Mutations in a minibinder against phosphatase yihX

The target is phosphatase yihX from Actinomycetes.

Target sequence: MTSERVQQTALDAVIFDYNGVIGRQPTSAMWDELAELAGWPAGCLTSFQSAFWSAREPYDSGSFDDADFWSAVLGHRPDPAQLARLRAVDAAMWTHTDNRVVELLYRIRRTGLPIVLLSNAPHPVSEALDAAAWRAVMDDALYSCRLGMNKPHPDTYRKALAATGAGDPAAVLFIDDRADNCAAAAQVGLRTLHYTGSPMEIHDRIGPVVAGM

Starting binder sequence: GVSRPIAELINFILSNPKKSPKEFMKLLNGIMKEHKGKSIKELRKILEKDAKETMKEYYKKRGKKITKKQLKNLVKHVVRQIIYAIRKKRKQ

Predicted structure:
């Protein structure tokens, strides 16, 4: 008996990560645009990205507002016009999707299988994602900024599970590109897929056990 | 010469494009511990000196060029970010 076939028994719901699964990583050009707007020295993108990520966790959790986040990145409060543009460009650069995964979302939706989004995202990104056409596929979308906590905190997974309406966590598949997020999901009893960038990985886990794929 | 925790944070900032807020905070705490009791003004002066030296060595070792103007601006931005983070941590 192969463990993979046993692990692909019936599913009652699926929980999707956004970044690195549905959402594409920003391009170097998008990062350059944001860094330039921030006034960061040209040719020093890695240090800008380090500043950005070092302050992102409390922005994702909602404990930092836009001004808090950009003040931490820049080391001083930006003026209102710069802040507004930084907010808009930041939010926009995370909205690019992998169309192959979006197509899979629509296919899964047609089966009636509940789909929940669980994403670490700050408010501006969460608002942009809520406005996207594919958002209608989701039965619910849980964003860290609205939860007040980030993955891999165990309560994020418990809240996502509850949003699915499923009774058995082992019948719910959690899909994320980060190993630590998947490990934490498994600790609360969810079935996991550590996604590595090929939509066939998702199709192969859901298609055999869901009628109508 | 340079403070070891400062050099470590600067090298991390220059070389790590991946998400690692826990590592940033760990290294920041190392600076705060090594320089406990120093004023923000004293610490900024140390950071500017040590960051400049560390950044020069970083680019030299990798055969990458950085102009004097770029280096001055990078030191300014990185030190400002680090000082802001230290101020916030001290107020907690």
């Amino acid at each position: 008996m192969t463990s993979e076939r046993v692990q692909q028994t019936a599913l009652d719901a699926v929980i999707f990560d956004y970044n690195g699964v549905i959402g594409r990583q920003p391009t170097s050009a998008m990062w350059d645009e944001l860094a330039e707007l921030a006034g960061w020295p040209a040719g020093c993108l890695t240090s800008f990205q380090s500043a950005f990520w070092s302050a992102r966790e409390p922005y994702d959790s909602g404990s930092f507002d836009d001004a808090d986040f950009w003040s931490a990145v820049l080391g001083h409060r930006p003026d209102p016009a710069q802040l507004a543009r930084l907010r808009a460009v930041d939010a926009a650069m995370w909205t690019h999707t992998d169309n192959r995964v979006v197509e899979l979302l629509y296919r899964i939706r047609r089966t009636g299988l509940p789909i929940v989004l669980l994403s670490n995202a700050p408010h501006p990104v969460s608002e942009a994602l809520d406005a996207a056409a594919w958002r209608a596929v989701m039965d619910d979308a849980l964003y860290s900024c609205r939860l007040g906590m980030n993955k891999p905190h165990p309560d994020t997974y418990r809240k996502a599970l509850a949003a699915t309406g499923a009774g058995d966590p082992a019948a719910v598949l959690f899909i994320d590109d980060r190993a630590d997020n998947c490990a934490a999901a498994a600790q609360v009893g969810l079935r996991t897929l550590h996604y590595t960038g090929s939509p066939m990985e998702i199709h192969d886990r859901i298609g055999p056990v869901v009628a109508g794929m | 010469g340079v403070s070891r925790p400062i050099a470590e944070l600067i090298n991390f900032i220059l070389s790590n494009p991946k998400k690692s807020p826990k590592e940033f905070m760990k290294l920041l705490n190392g600076i705060m511990k090594e320089h406990k009791g120093k004023s923000i003004k004293e610490l900024r002066k140390i950071l500017e000196k040590d960051a400049k030296e560390t950044m020069k060595e970083y680019y030299k070792k990798r055969g990458k060029k950085i102009t004097k103007k770029q280096l001055k601006n990078l030191v300014k931005h990185v030190v400002r970010q680090i000082i802001y983070a230290i101020r916030k941590k001290r107020k907690q």

All structures and binding effects described here come from computation rather than measurement.

What does Pro21→Tyr + Arg80→Lys, in the binder's second and fourth helices, do to the starting design? It is predicted to strengthen binding, and the mutant becomes the parent sequence. Pro21 rests against the target's Glu57 alone, whereas the broad tyrosine ring covers Ser54, Glu57 and Pro58. Lys80 stays against the target's His76 but loses arginine's hydrogen bond to it and the contact with Gly75. The ring may outweigh those losses, though neither mutation is tested alone.

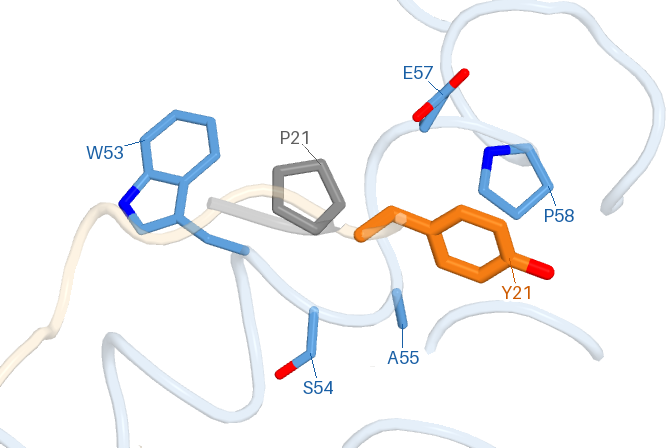
Pro21→Tyr, with the old side chain gray, the new one orange, and target residues including Ser54, Glu57 and Pro58 blue. Throughout, dashed lines are the polar contacts of just the one model drawn; the text goes by what most predictions agree on, which may be fewer bonds.

What if Lys80→Glu + Lys88→Asp reverses two charges on the fourth helix? The modelled interface deteriorates, so the parent sequence stands. Position 80 trades the target's His76 for Gly75, while position 88 makes no lasting contact either way. Losing His76 could be the cost, as could the added negative charge.

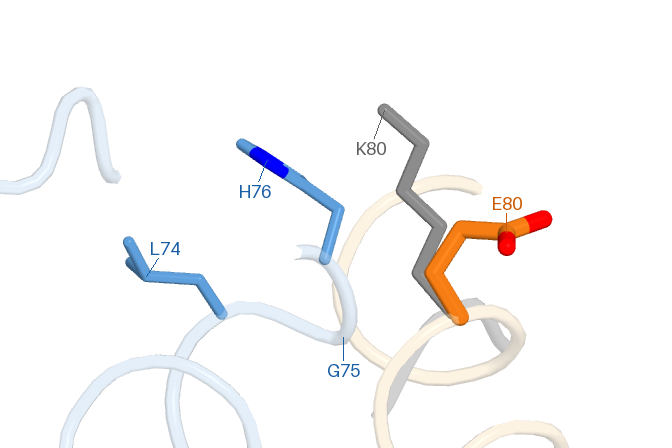
Lys80→Glu beside the target's Leu74, Gly75 and His76.

How does the same helix respond to Asn73→Ser + Gln81→Pro? The pair is predicted to be neutral and is not kept. Serine lies against the target's Pro41, as asparagine does. Gln81 touches the target's Ala51 and hydrogen-bonds to Ser54, while proline instead meets Val73 and Leu74 of the target. Proline usually strains a helix, so these nonpolar contacts may be compensating.

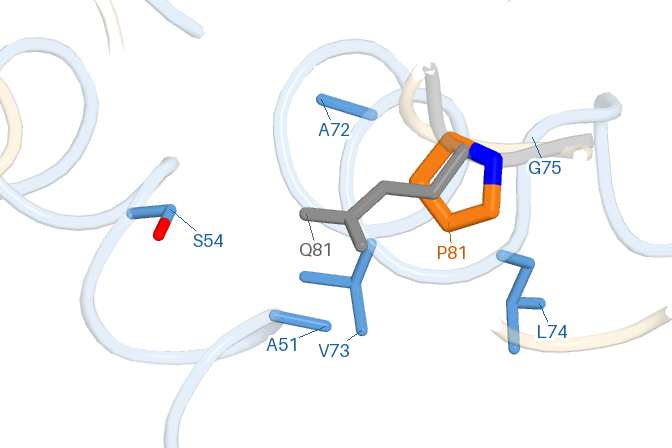
Gln81→Pro among target residues including Ala51, Ser54, Val73 and Leu74.

What comes of Glu8→Lys + Lys80→Arg, in the first and fourth helices? Predicted binding is about the same, and the parent sequence stays. Neither residue at position 8 holds a contact with the target. Arg80 adds the target's Gly75 to the His76 contact, and the binder's Pro17 gains a backbone hydrogen bond to the target's Trp53. Extra contacts need not bring a net gain.

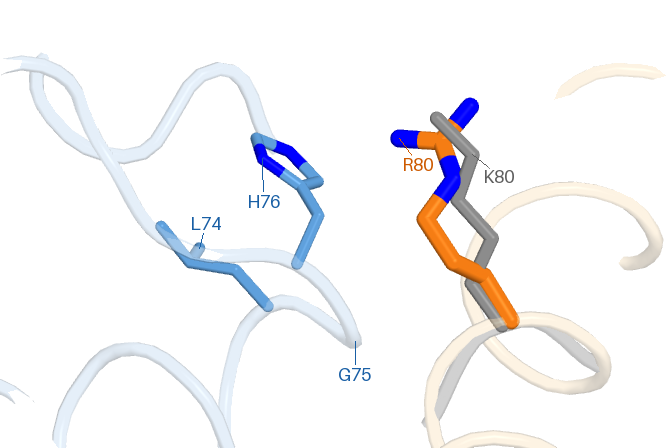
Lys80→Arg next to the target's Leu74, Gly75 and His76.

Does Ser20→Met + Lys22→Arg matter, where a binder loop enters the second helix? It is predicted to be tolerated, without benefit, and is set aside. Ser20 only grazes the target's Trp53, and methionine finds no steady partner. Lysine and arginine at position 22 both just brush the target's Glu57, so there seems to be little at stake in these swaps.

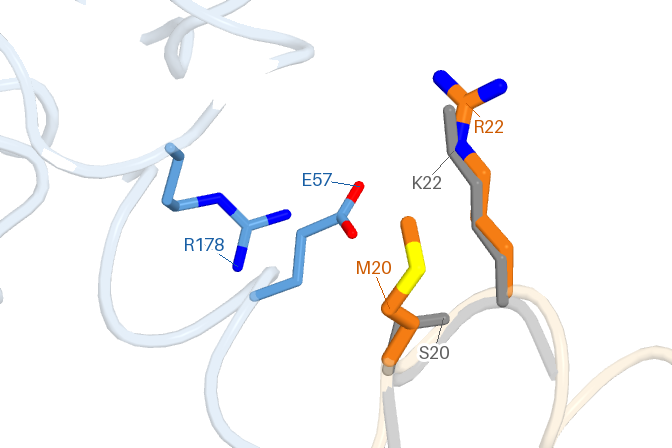
Ser20→Met + Lys22→Arg with the target's Glu57 and Arg178.

Suppose Phe24→Gln + Lys80→Tyr takes a ring from the second helix and adds one to the fourth: what follows? This is predicted to be severely damaging, and the mutant is dropped. In the parent sequence, Phe24 leans on the target's Ser54 and Lys80 on its His76. The mutant cannot be placed reliably on the target, so its contacts are unknown. Lost nonpolar packing at position 24 or a poorly fitting ring at position 80 could be responsible.

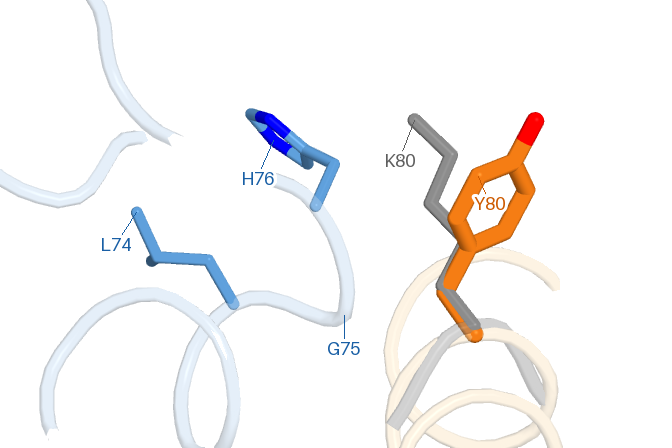
Lys80→Tyr laid onto the parent's pose, near the target's Leu74, Gly75 and His76.

What happens when two mutations already seen are paired as Asn73→Ser + Lys80→Arg? The modelled interface improves, and both enter the parent sequence. Ser73 keeps the contact with the target's Pro41. Arg80 spans the target's Gly75 and His76 and this time hydrogen-bonds to His76, a role suited to its flat, donor-rich tip. Each mutation has also appeared in a neutral pair, so neither can take sole credit.

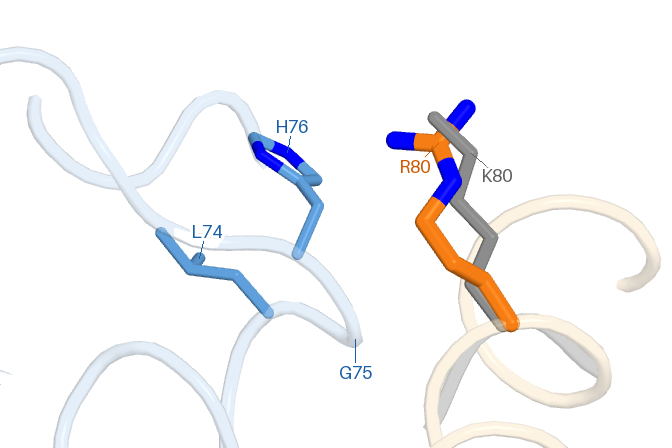
Lys80→Arg alongside Leu74, Gly75 and His76 of the target.

How do new charges on the second and fourth helices fare in Tyr21→Lys + Ser73→Asp? They are predicted to weaken binding greatly and are discarded. Lys21 only skims the target's Ser54, Glu57 and Pro58, which tyrosine covers, while Asp73 remains against the target's Pro41. The binder's Pro17 gains a backbone hydrogen bond with the target's Ser50, and its Lys18 settles against Trp53, without rescuing the mutant. A positive charge near Glu57 seems a poor substitute for the ring, although aspartate may contribute to the loss.

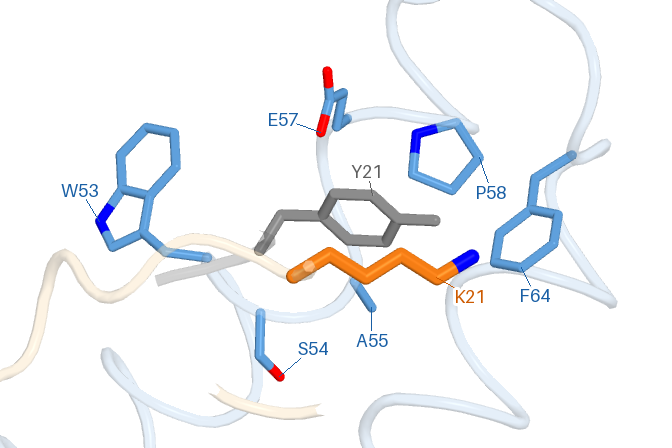
Tyr21→Lys facing target residues including Ser54, Glu57 and Pro58.

What is the effect of Gln70→Arg + His77→Tyr, both on the fourth helix? The pair is predicted to be strongly deleterious and is not retained. Gln70 hydrogen-bonds to the target's backbone at Ala42, and His77 does so at Gly39 while resting on Trp40 and Pro41. Neither replacement holds a contact. The binder shifts, its Leu74 leaves the target's Pro41, and its Gln81 loses the bond to Ser54. The larger side chains probably cannot reproduce the geometry this target loop requires.

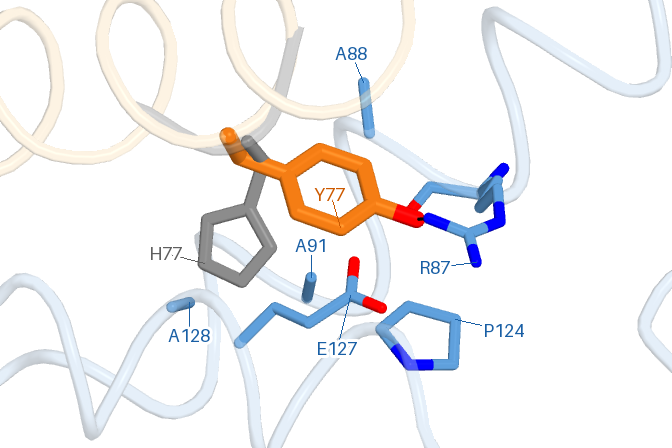
His77→Tyr with the old binder laid onto the new pose, near the target's Arg87, Ala88, Ala91, Pro124, Glu127 and Ala128.

And Ser20→Ile + Gln70→Tyr, in the binder's loop and fourth helix? The modelled interface deteriorates sharply, leaving the parent sequence unchanged. In this parent, Ser20 hydrogen-bonds to the backbone of the target's Ser54, whereas isoleucine presses against Ser50, Trp53 and Ser54. Tyr70 moves the backbone hydrogen bond from the target's Ala42 to Gly43 and lies on Gly43 and Cys44, while the binder's Leu74 loses the target's Pro41. The new packing apparently does not repay the interactions it displaces.

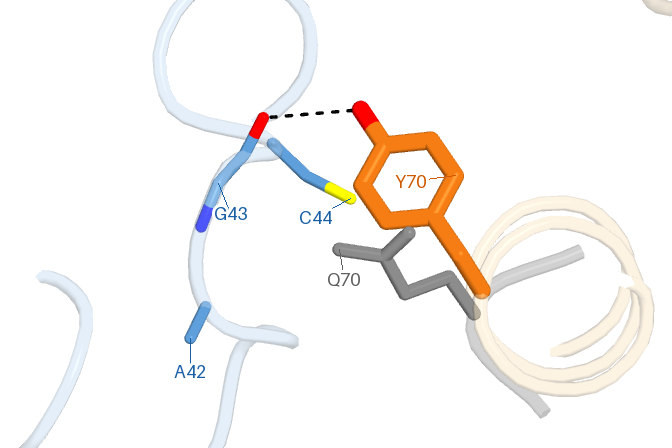
Gln70→Tyr by the target's Ala42, Gly43 and Cys44.

What should we expect from Pro17→His + Gln81→Asp, again in the loop and fourth helix? Binding is predicted to be far weaker, and neither mutation is kept. The parent's Pro17 lightly touches the target's Gln49, Ser50 and Trp53, and its Gln81 meets Ala51 and bonds to Ser54. No trustworthy arrangement emerges for the mutant. Since Pro81 is tolerated without that bond, a charge among the target's nonpolar residues, or the change at position 17, is a likelier cause than the bond's loss alone.

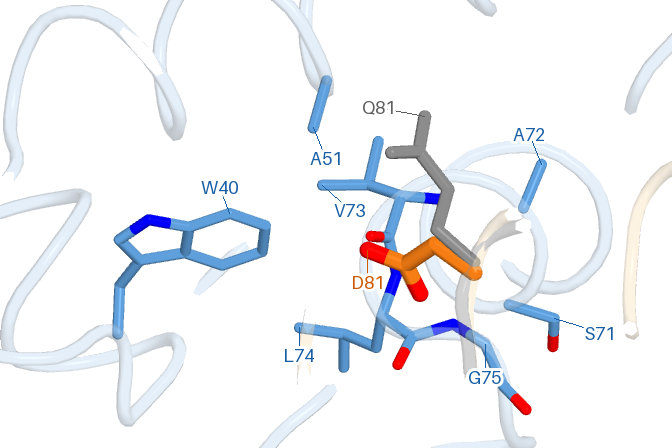
Gln81→Asp laid onto the parent's pose, among target residues including Trp40, Ala51, Val73 and Leu74.

What does the single loop mutation Lys18→Tyr do? It is predicted to be beneficial and joins the parent sequence. Both lysine and tyrosine make only glancing contact with the target's Trp53. The gain belongs to this mutation, but the contacts do not explain it.

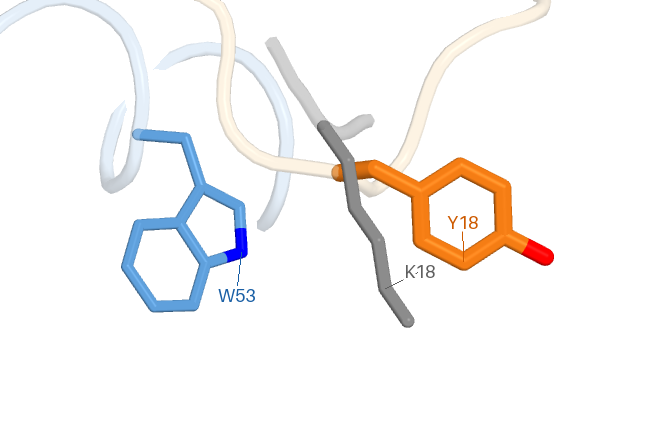
Lys18→Tyr near the target's Trp53.

How does the binder take Ser20→Asn + Leu74→Arg, in its loop and fourth helix? The combination is predicted to be highly damaging and is left behind. Ser20 sits at the fringe of the target's Ser50, Trp53 and Ser54, while the binder's Leu74 nestles against Pro41 and Cys44. The mutant's position on the target is too uncertain to read contacts from. A charged arginine plausibly suits that nonpolar patch poorly, though Asn20 cannot be cleared.

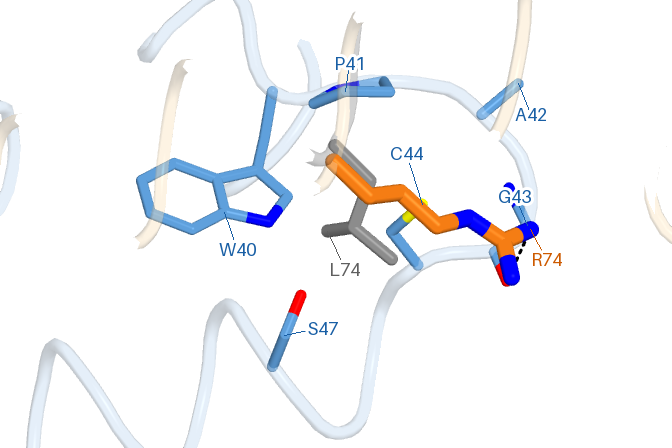
The binder's Leu74→Arg with target residues including Trp40, Pro41 and Cys44.

Back in the loop, what difference does Tyr18→Met make? It is predicted to weaken binding, so tyrosine stays. Methionine engages the target's Trp53 more fully than tyrosine does. However, the binder's Pro17 loses its backbone hydrogen bond to Trp53, and its Lys19 loses both the Trp53 contact and a presumably unfavorable approach to the target's Arg178. Methionine may gain its contact at its neighbors' expense.

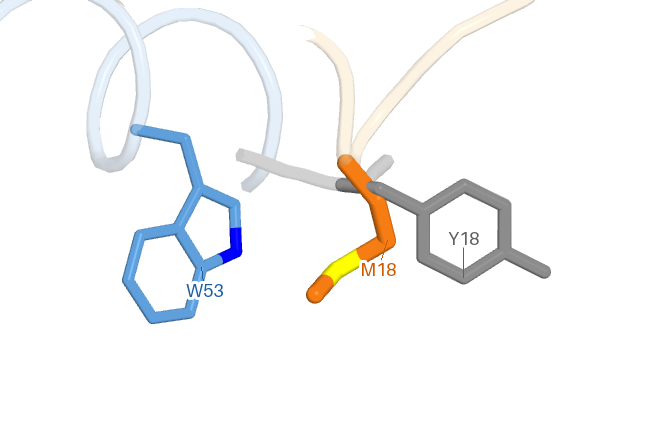
Tyr18→Met beside the target's Trp53.

Where does Asn16→Trp + Pro17→Ala, in the same loop, lead? The modelled interface deteriorates greatly, and the mutant is not adopted. Asn16 brushes the target's Thr46 and Ser50, and the much larger tryptophan merely brushes Thr46 and Gln49. Ala17 gives up proline's packing against the target's Thr46 and Gln49 and its backbone bond to Trp53. The binder's Lys19 also moves away from the target's Arg178, but any relief seems small beside the loss of proline's fit and stiffness or the burden of tryptophan's bulk.

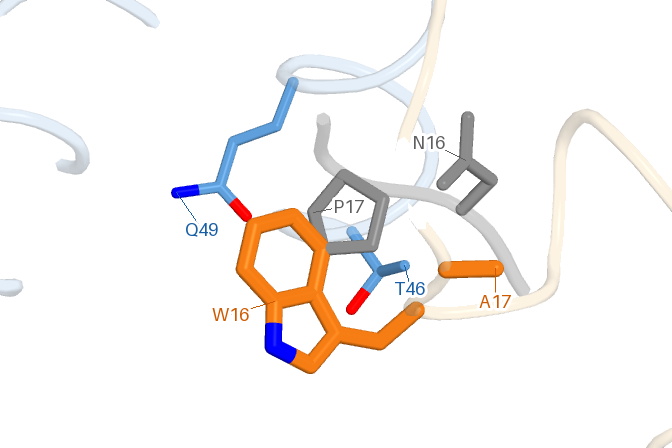
Asn16→Trp + Pro17→Ala with the old binder laid onto the new pose, near the target's Thr46 and Gln49.

The best design overall carries Lys18→Tyr + Pro21→Tyr + Asn73→Ser, with Arg80 as in the starting sequence. Its interface is modelled with confidence, and it is predicted to bind far more strongly than the starting design.

Final binder sequence: GVSRPIAELINFILSNPYKSYKEFMKLLNGIMKEHKGKSIKELRKILEKDAKETMKEYYKKRGKKITKKQLKSLVKHVVRQIIYAIRKKRKQ

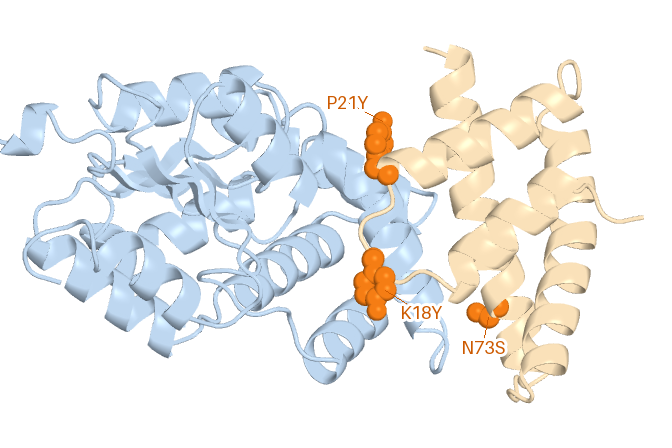
The whole final complex, with the target pale blue, the binder pale orange, and the side chains that differ from the start as orange spheres.

What, then, does this target want from a binder? Along the target's stretch from Thr46 to Pro58, the predictions favor rings and nonpolar surfaces: the binder's Ile13 on Ser47 and Ser50, Pro17 on Thr46 and Gln49, Phe24 on Ser54, and Tyr21 across Ser54, Glu57 and Pro58. They also prefer tyrosine to lysine or methionine at binder position 18, in a loop whose Pro17 and Lys19 engage the target's Trp53.

On the binder's fourth helix, the predictions favor Gln70 and His77 as hydrogen-bond partners for the target's backbone at Ala42 and Gly39, with a small Ser73 and a nonpolar Leu74 against its Pro41. Farther along, the binder's long, positive Arg80 meets the target's Gly75 and His76, its uncharged Gln81 meets Ala51 and Ser54, and its Tyr84 covers Ser71, Ala72 and Gly75. Ile13 and Tyr84 are never varied, so their roles rest on modelled contacts alone.

The predictions disfavor mutants that remove the rings at binder positions 17, 21 or 24 in favor of alanine, lysine or glutamine respectively, enlarge positions 70 or 77, put a charge at 74 or 81, or place an acid at 80. These warnings come from paired mutations, so each applies more firmly to the pair than to either member.